# Editing a nanobody against toxin CcdB

The target is the toxin CcdB from Sphingomonadaceae.

Target sequence: MPQFDVHRLARSSGLVVDCQSDLLSHIDSRFVVPLVRRGEAPPPARRLNPSFTIEGEEYVMLTQTAAAVRRSELGPVVGSMAHRSLDITSAIDVLIGGV

Its site combines strands carrying Val32, Pro34, Val36 and Ala67 to Arg70, loops around Arg11, Pro42 and Thr65, and a helical residue, Glu73. The binder is a 125-residue nanobody, numbered sequentially rather than by an antibody scheme.

Starting binder sequence: QVQLQESGGGLVQAGGSLRLSCAASGRSFIIKMMGWFRQAPGKEREFVATINWGGGETYYTDSVKGRFTISRDNAKNTVYLQMNSLKPDDTAVYYCAAIVLQRTSSGSNYYAHYWGQGTQVTVSS

Predicted complex (target, then binder):
């Protein structure tokens, strides 16, 4: 599973970005962050909540709601945010380290 | 499945106060974030306030800062919106929203987003 793939969830209509390192793909869980449509999300905090366009719609990464899920809960890949990897890792760094 | 039940709406004079409640109930879920959105007649639904369930961080839309306070009771899976200094422009249907992790019978989790049915708040001049 490539890091920063965007998955549709298997049991709901939501999207997540898979933030787990490719080096840790043998673990049965994935570290994921929900992507929520702009109109259904709180205002994004500058570095914590980057925005992405996916299939013509704008989504907010709600980093503060990150969790680990089993691989079986990840549905089809609908895109990749690997080209935004620095924004994503910066958001996770804000959550963990405050910087 | 999770159900969100709002209460506390009603009619109030300008300058008055109301407290909204929203209780989440259901099987095997963990709340990640809860909050409030509102929709006035003829307008799009807009964000009001959220609270992150982990650290309790709060966020507000600018028009309610200093007047509205979001809070939670973790034991009751309940979020509150204390609305002070109400204005006619605050008149809307207020919707509770939640982002949760649902637990399956096999012990895995998945994200789900839920919305309440809404509660009417009317602020008369």
């Amino acid at each position: 599973m490539p890091q920063f793939d965007v998955h549709r969830l298997a049991r709901s209509s939501g999207l997540v970005v898979d933030c787990q390192s490719d080096l840790l793909s043998h673990i049965d869980s994935r570290f994921v962050v929900p992507l929520v449509r702009r109109g259904e999300a709180p205002p994004p905090a500058r570095r914590l909540n980057p925005s992405f366009t996916i299939e013509g719609e704008e989504y907010v990464m709600l980093t503060q709601t990150a969790a680990a899920v089993r691989r079986s809960e990840l549905g089809p890949v609908v895109g990749s945010m690997a080209h935004r990897s620095l924004d994503i890792t910066s958001a996770i760094d804000v959550l963990i380290g405050g910087v | 499945q999770v159900q969100l039940q709002e209460s506390g709406g009603g009619l109030v004079q300008a300058g008055g106060s109301l407290r909204l409640s929203c209780a989440a109930s259901g099987r095997s879920f963990i709340i990640k974030m809860m909050g409030w959105f509102r929709q006035a007649p003829g307008k799009e639904r807009e964000f009001v306030a959220t609270i992150n369930w982990g650290g309790g961080e709060t966020y507000y839309t600018d028009s309610v800062k200093g007047r509205f306070t979001i809070s939670r009771d973790n034991a009751k899976n309940t979020v509150y919106l204390q609305m002070n200094s109400l204005k006619p422009d605050d008149t809307a249907v207020y919707y509770c929203a939640a982002i949760v992790l649902q637990r399956t019978s096999s012990g895995s989790n998945y994200y789900a987003h839920y919305w309440g049915q809404g509660t009417q708040v009317t602020v008369s001049s």

All structures and outcomes here are computed, and none is measured in a laboratory. Each round edits the best design so far, called the parent sequence, and is compared with it. Edited positions always belong to the binder.

## Round 1: H113F

When it comes to H113F, in CDR3, predicted binding improves. The starting design cannot be placed reliably on the target, whereas the variant settles with Phe113 against target Gly14 and Pro34. A nonpolar ring plausibly suits these residues better than polar histidine does. The edit is carried forward.

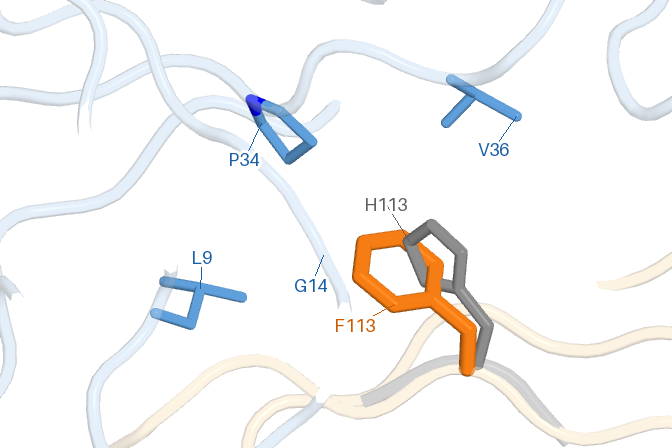
H113F near target Leu9, Gly14, Pro34 and Val36, with the old side chain gray, the new one orange and target residues blue. Throughout, dashed lines are the polar contacts of just the one model drawn; the discussion ignores those that don't recur across predictions.

## Round 2: Y110P

If the binder is edited by Y110P, it is expected to bind much less strongly. Tyr110 in CDR3 lies against target Arg11 and Glu73, but with proline the complex becomes uncertain. Proline removes the aromatic ring and constrains the backbone, and either could matter. The parent sequence stands.

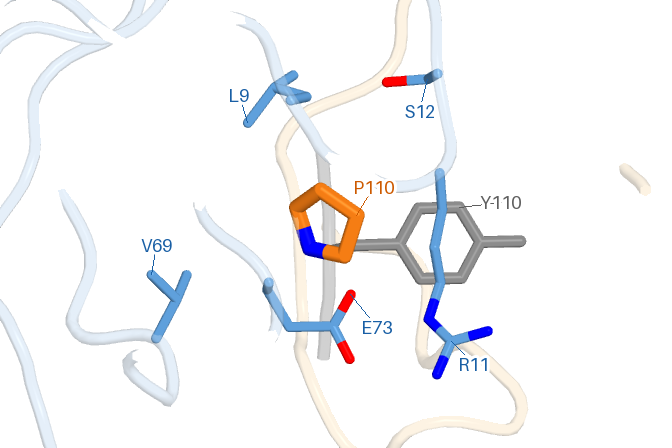
Y110P laid onto the parent's pose, near target Arg11, Val69 and Glu73.

## Round 3: K32S and S108D

The pair K32S and S108D is predicted to reduce affinity. In the parent, CDR1's Lys32 rests on target Thr65 and hydrogen-bonds to the Ala66 backbone, while CDR3's Ser108 meets target Arg70. The variant has no dependable placement. Serine lacks lysine's reach, and aspartate brings negative charge near target Glu73, but the effects cannot be separated. Both edits are dropped.

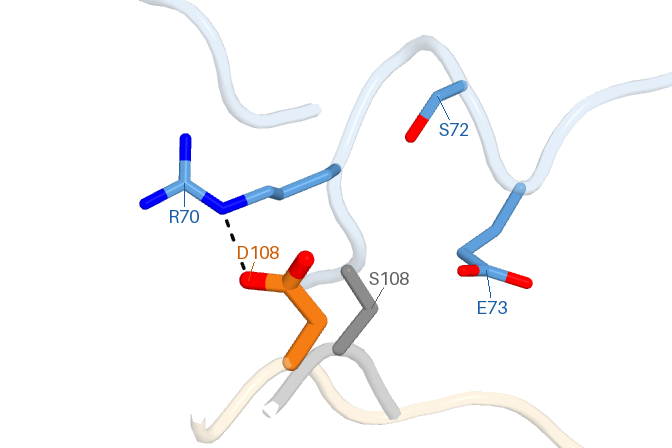
S108D near target Arg70, Ser72 and Glu73.

## Round 4: L101M and Y110H

Introducing L101M and Y110H sharply lowers predicted binding. These CDR3 edits replace the leucine on target Ala67 and the tyrosine on target Arg11 and Glu73, and the binding mode becomes unclear. A more flexible chain or a smaller ring might fit less well, though neither can be singled out. Neither is kept.

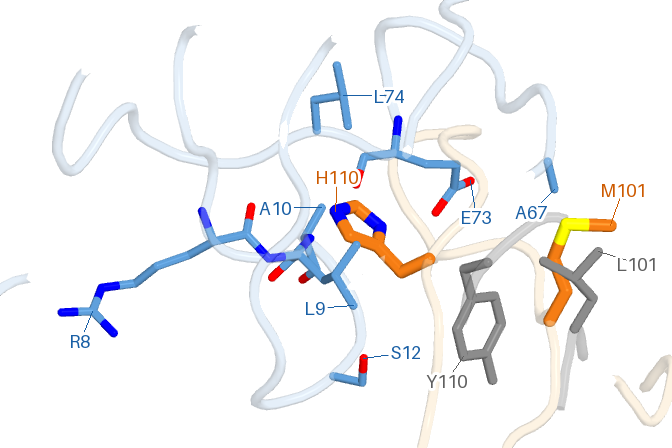
L101M and Y110H laid onto the parent's pose, near target Leu9, Ser12, Ala67 and Glu73.

## Round 5: F113S

F113S weakens modelled binding. Serine cannot cover target Gly14 and Pro34 as phenylalanine does, and no convincing complex emerges. Together with the original histidine, this suggests that the position needs nonpolar surface. Phe113 stays.

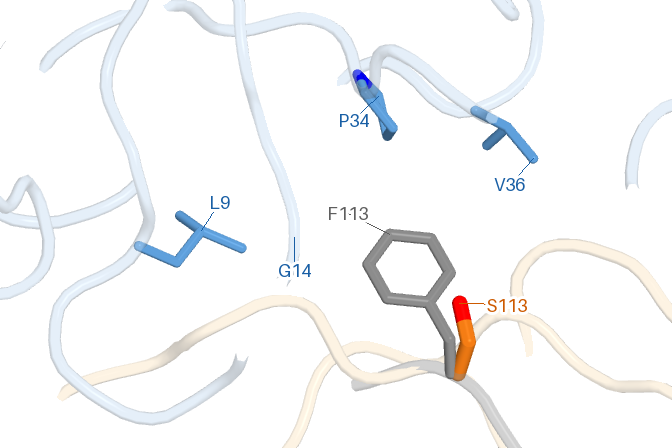
F113S near target Leu9, Gly14, Pro34 and Val36.

## Round 6: I99S

What I99S does is greatly reduce predicted binding. Ile99 in CDR3 only grazes target Val36, Leu62 and Thr65, yet serine leaves the pose unresolved. Such light contact hardly explains the loss, so isoleucine may also support the loop's shape. It is retained.

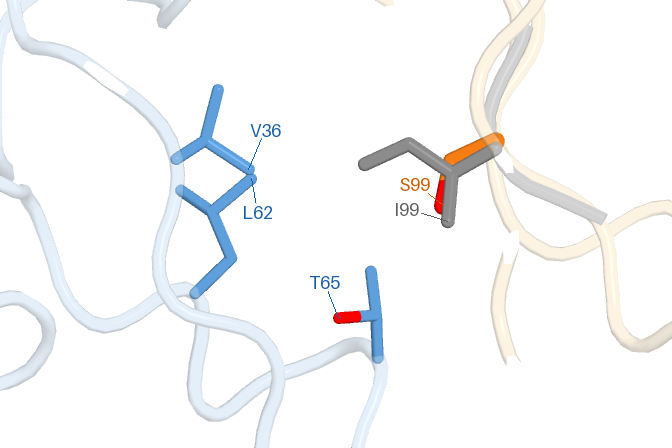
I99S laid onto the parent's pose, near target Val36, Leu62 and Thr65.

## Round 7: Y59L

With Y59L, in CDR2, predicted binding gets better. Tyr59 makes no consistent contact, whereas Leu59 packs against target Pro43, and binder Phe113 now also reaches target Val36. A compact aliphatic side chain appears well matched to proline's nonpolar ring. This variant becomes the parent sequence.

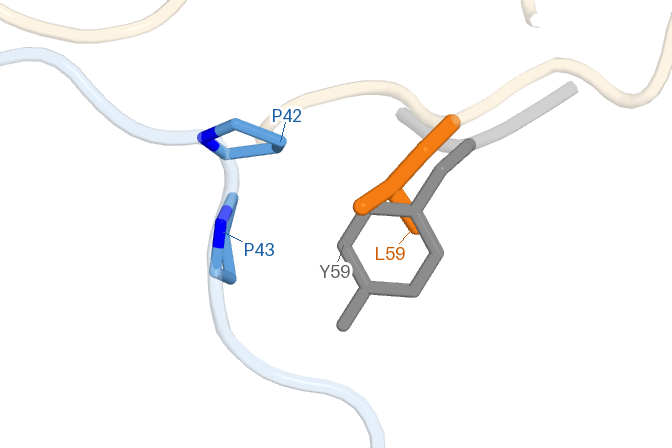
Y59L near target Pro42 and Pro43.

## Round 8: S106W

A binder carrying S106W is expected to bind less strongly. Ser106 in CDR3 brushes target Arg70, while tryptophan finds no lasting partner. The large ring adds no steady packing, though the contacts do not establish why it costs anything. The edit is set aside.

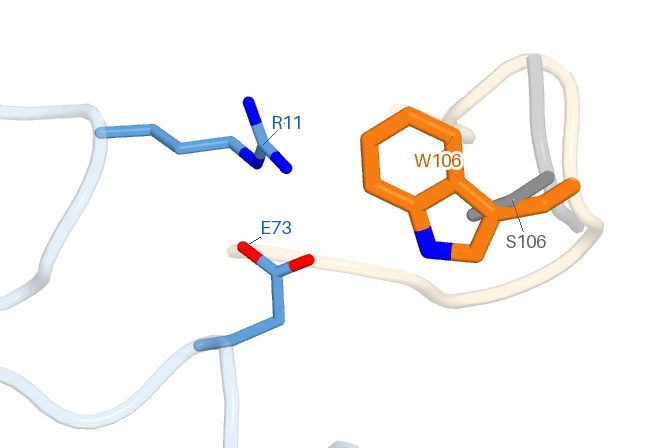
S106W with target Arg11 and Glu73.

## Round 9: Y110D

Y110D is affinity-reducing in the prediction. Aspartate gives up tyrosine's contact with target Arg11 and lies against target Glu73, where like charges probably repel. Nearby, binder Ser108 gains packing on Glu73, Tyr111 trades target Val16 for Val69, and Phe113 loses target Val36. Tyr110 remains.

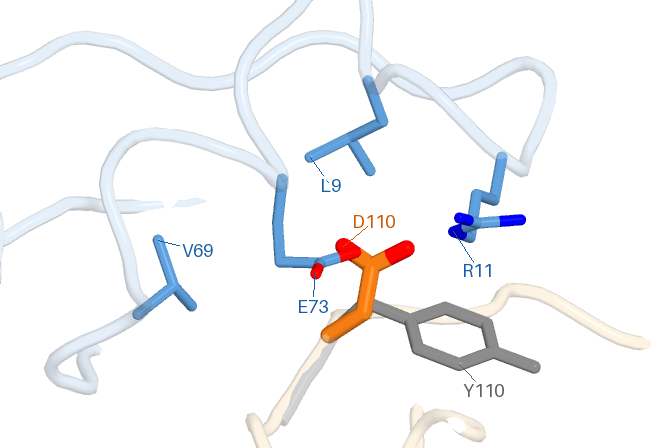
Y110D near target Leu9, Arg11, Val69 and Glu73.

## Round 10: F113W

Introducing F113W lowers predicted binding. Tryptophan touches the same target residues as phenylalanine, namely Leu9, Gly14, Pro34 and Val36, and binder Ser108 even gains packing on target Glu73. The contacts do not explain the decline, although the larger ring may fit less comfortably. The parent sequence is unchanged.

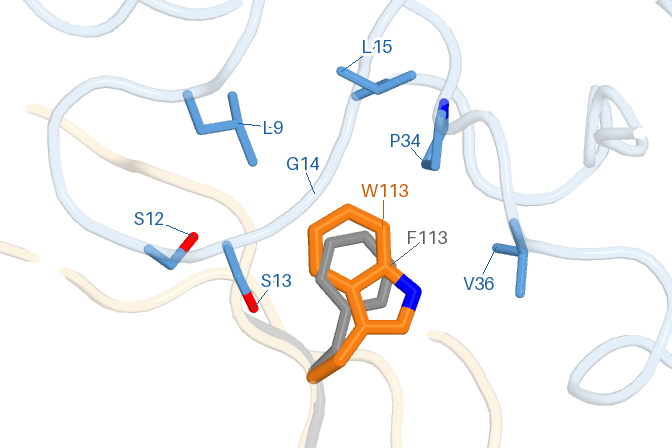
F113W near target Leu9, Gly14, Pro34 and Val36.

## Round 11: S108R

S108R greatly weakens modelled binding. Ser108 sits against target Arg70 and hydrogen-bonds to Glu73, but the arginine variant cannot be positioned with confidence. Arginine might in principle pair with Glu73, yet it also brings bulk and positive charge toward Arg70. Since aspartate was part of an unfavorable pair in round 3, a small neutral residue seems safest. Serine stays.

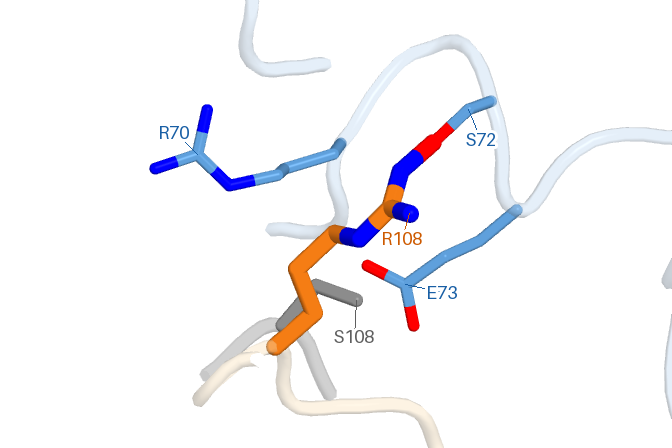
S108R near target Arg70, Ser72 and Glu73.

## Round 12: N52L and Y111F

Together, N52L and Y111F boost predicted binding. In CDR2, Leu52 packs on target Gln64, which asparagine only skimmed. In CDR3, Phe111 keeps tyrosine's backbone hydrogen bond to target Ser12 and its packing on Val32, Pro34, Thr65 and Ala67, exchanging Val16 for Ala66. Removing the hydroxyl ends the hydrogen bonds to the backbones of Thr65 and Ala67. Binder Ser108 also gains packing on target Glu73.

Better nonpolar packing may outweigh the lost bonds, but neither edit can be credited alone. Both enter the parent sequence.

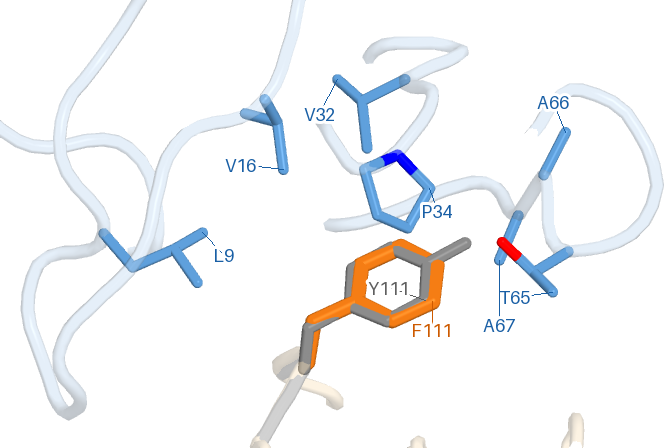
Y111F near target Val32, Pro34, Thr65, Ala66 and Ala67.

## Round 13: I99Q

In the case of I99Q, predicted binding gets much worse. Glutamine packs on target Thr65 and hydrogen-bonds to it, replacing isoleucine's faint contacts. Binder Met33 shifts from target Gln64 to Pro42, and Phe111 from target Ala66 to Val16. Both polar replacements at position 99 fare badly, suggesting that its hydrophobic character matters more than an added hydrogen bond. Ile99 is kept.

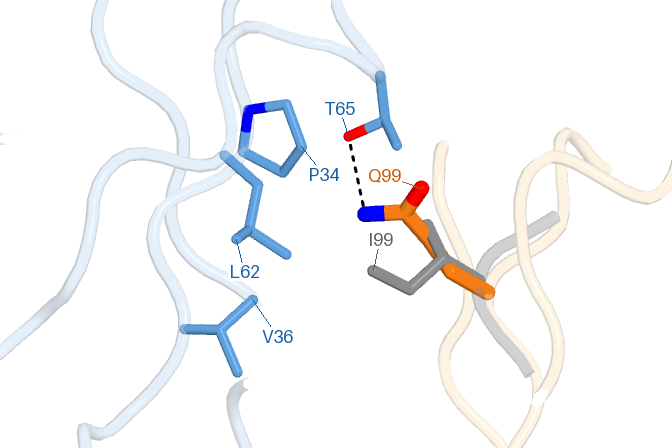
I99Q near target Pro34, Val36, Leu62 and Thr65.

## Round 14: N109P

If edited by N109P, the binder is expected to bind about as strongly as before. Asn109 in CDR3 lightly touches target Val69 and Glu73, and proline does likewise while also brushing Ala68. Binder Ser108 loses its packing and hydrogen bond with Glu73, so that interaction appears dispensable here. With no clear gain, the edit is not adopted.

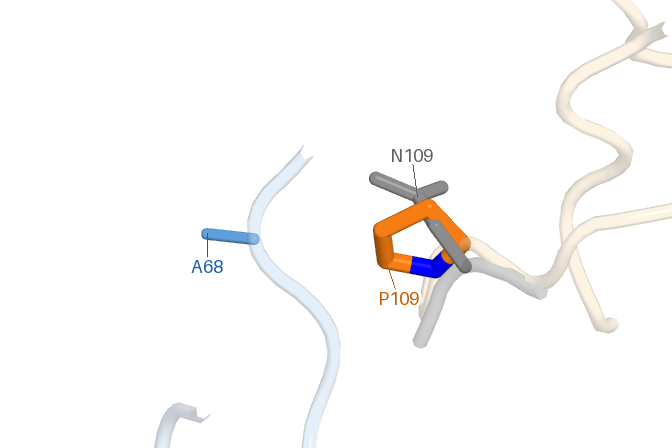
N109P near target Ala68.

## Round 15: R103I

R103I, in CDR3, is predicted to enhance affinity. Neither arginine nor isoleucine holds a steady contact with the target, so direct interactions do not account for the gain. Removing a positive charge or altering the loop's preferred shape could contribute. The edit joins the parent sequence.

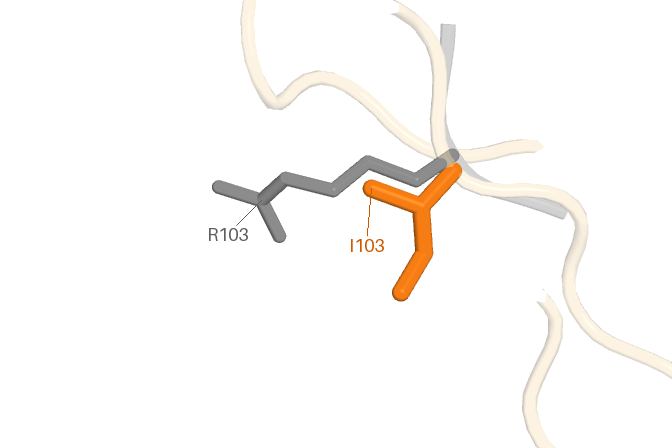
R103I, with no target residue close enough to be drawn.

## Round 16: Y110G

Introducing Y110G lowers modelled binding. Glycine barely reaches target Val69 and Glu73, leaving behind tyrosine's packing on Arg11 and Glu73. Binder Phe111 picks up target Leu9 and Val69, evidently without compensating. Glycine, aspartate and proline all fall short, which suggests that the tyrosine side chain itself is valuable. It stays.

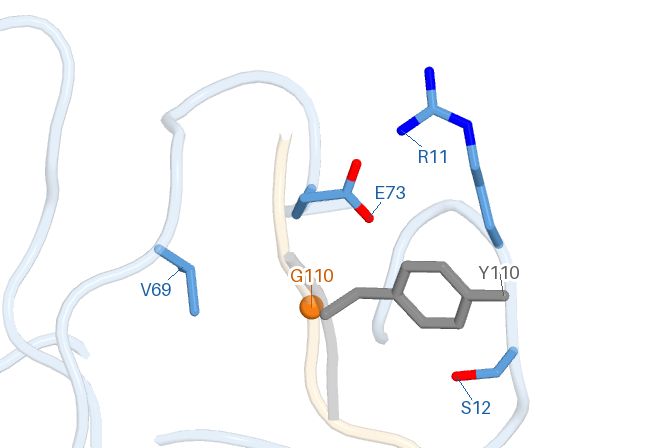
Y110G near target Arg11, Ser12, Val69 and Glu73.

## Round 17: L101E

L101E severely weakens predicted binding. Leu101 rests on target Ala67, and glutamate leaves no trustworthy pose. Alanine's methyl group offers nothing to offset a charge, so leucine's nonpolar shape probably suits it better. The edit is discarded.

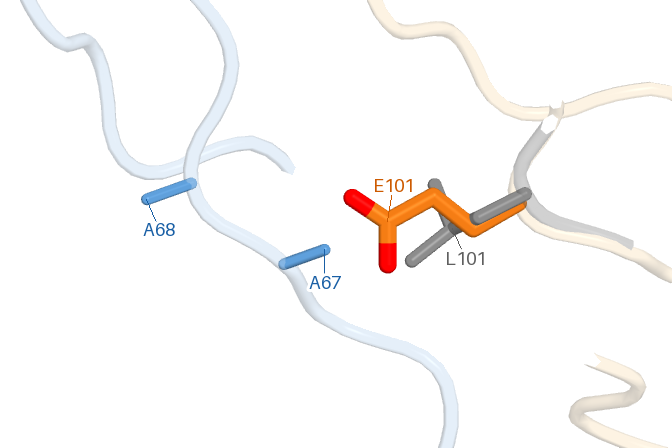
L101E laid onto the parent's pose, near target Ala67 and Ala68.

## Round 18: A112H

The effect of A112H is to reduce predicted binding. Histidine presses against target Ser12, which alanine at this CDR3 position scarcely touches. More contact does not help, perhaps because the ring crowds the spot where binder Phe111 makes its backbone hydrogen bond. Ala112 remains.

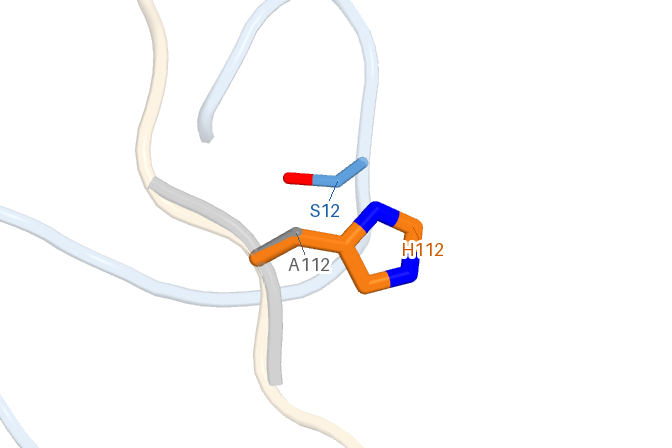
A112H near target Ser12.

## Round 19: L59Y and N109S

With L59Y and N109S, predicted binding gets far worse. Tyr59 exchanges leucine's packing on target Pro43 for packing on Pro42 and a hydrogen bond to Gln64. Ser109 stays peripheral, adding a faint contact with target Arg70. Elsewhere, binder Met33, Phe37 and Phe113 lose target Gln64, Ala41 and Val36, respectively. Round 7 makes the return to tyrosine the likelier cause, but serine may contribute. Neither edit is kept.

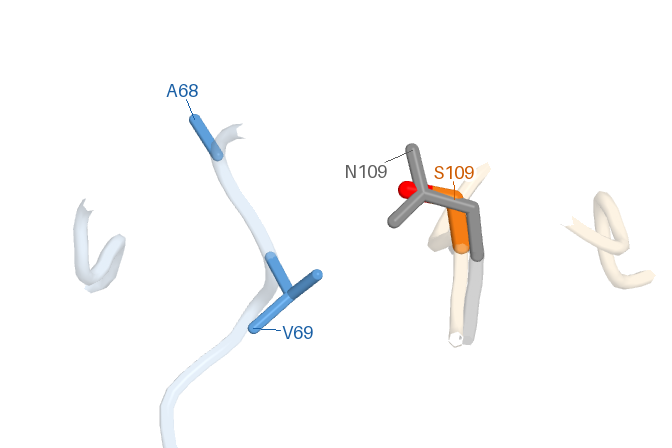
N109S near target Ala68 and Val69.

## The resulting design

The best design is the one from round 15, carrying N52L, Y59L, R103I, Y111F and H113F. It has a confidently modelled interface and is predicted to bind far better than the starting sequence.

Final binder sequence: QVQLQESGGGLVQAGGSLRLSCAASGRSFIIKMMGWFRQAPGKEREFVATILWGGGETLYTDSVKGRFTISRDNAKNTVYLQMNSLKPDDTAVYYCAAIVLQITSSGSNYFAFYWGQGTQVTVSS

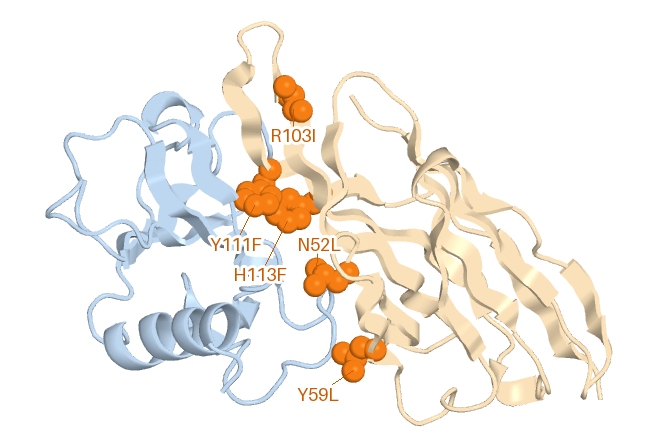
The final complex, with the target pale blue, the binder pale orange and side chains that differ from the start as orange spheres.

## What this target wants from a binder

The predictions favor a largely nonpolar interface centered on CDR3. Binder Phe111 covers target Val32, Pro34 and Thr65 to Ala67, while Phe113 covers Gly14, Pro34 and Val36. At 113, phenylalanine outperforms both polar residues and the larger tryptophan. Position 110 favors tyrosine against target Arg11 and Glu73, and position 101 leucine against target Ala67. Isoleucine is preferred at 99 and 103, despite little or no direct contact.

Outside CDR3, the predictions favor Leu59 on target Pro43 and, as a pair with Phe111, Leu52 on target Gln64. Binder Lys32 and Met33 meet the target's Gln64 to Ala66 loop, while Phe37, Phe47, Thr50 and Trp115 line its Glu40 to Pro43 loop, though none of these is tested alone.

The changes to avoid are polar residues at 99, negative charge at 101 or 110, loss of the ring at 110, and bulky replacements for the small residues at 106, 108 and 112. Across these models, well-fitted nonpolar packing is a better guide than added hydrogen bonds or sheer side-chain size.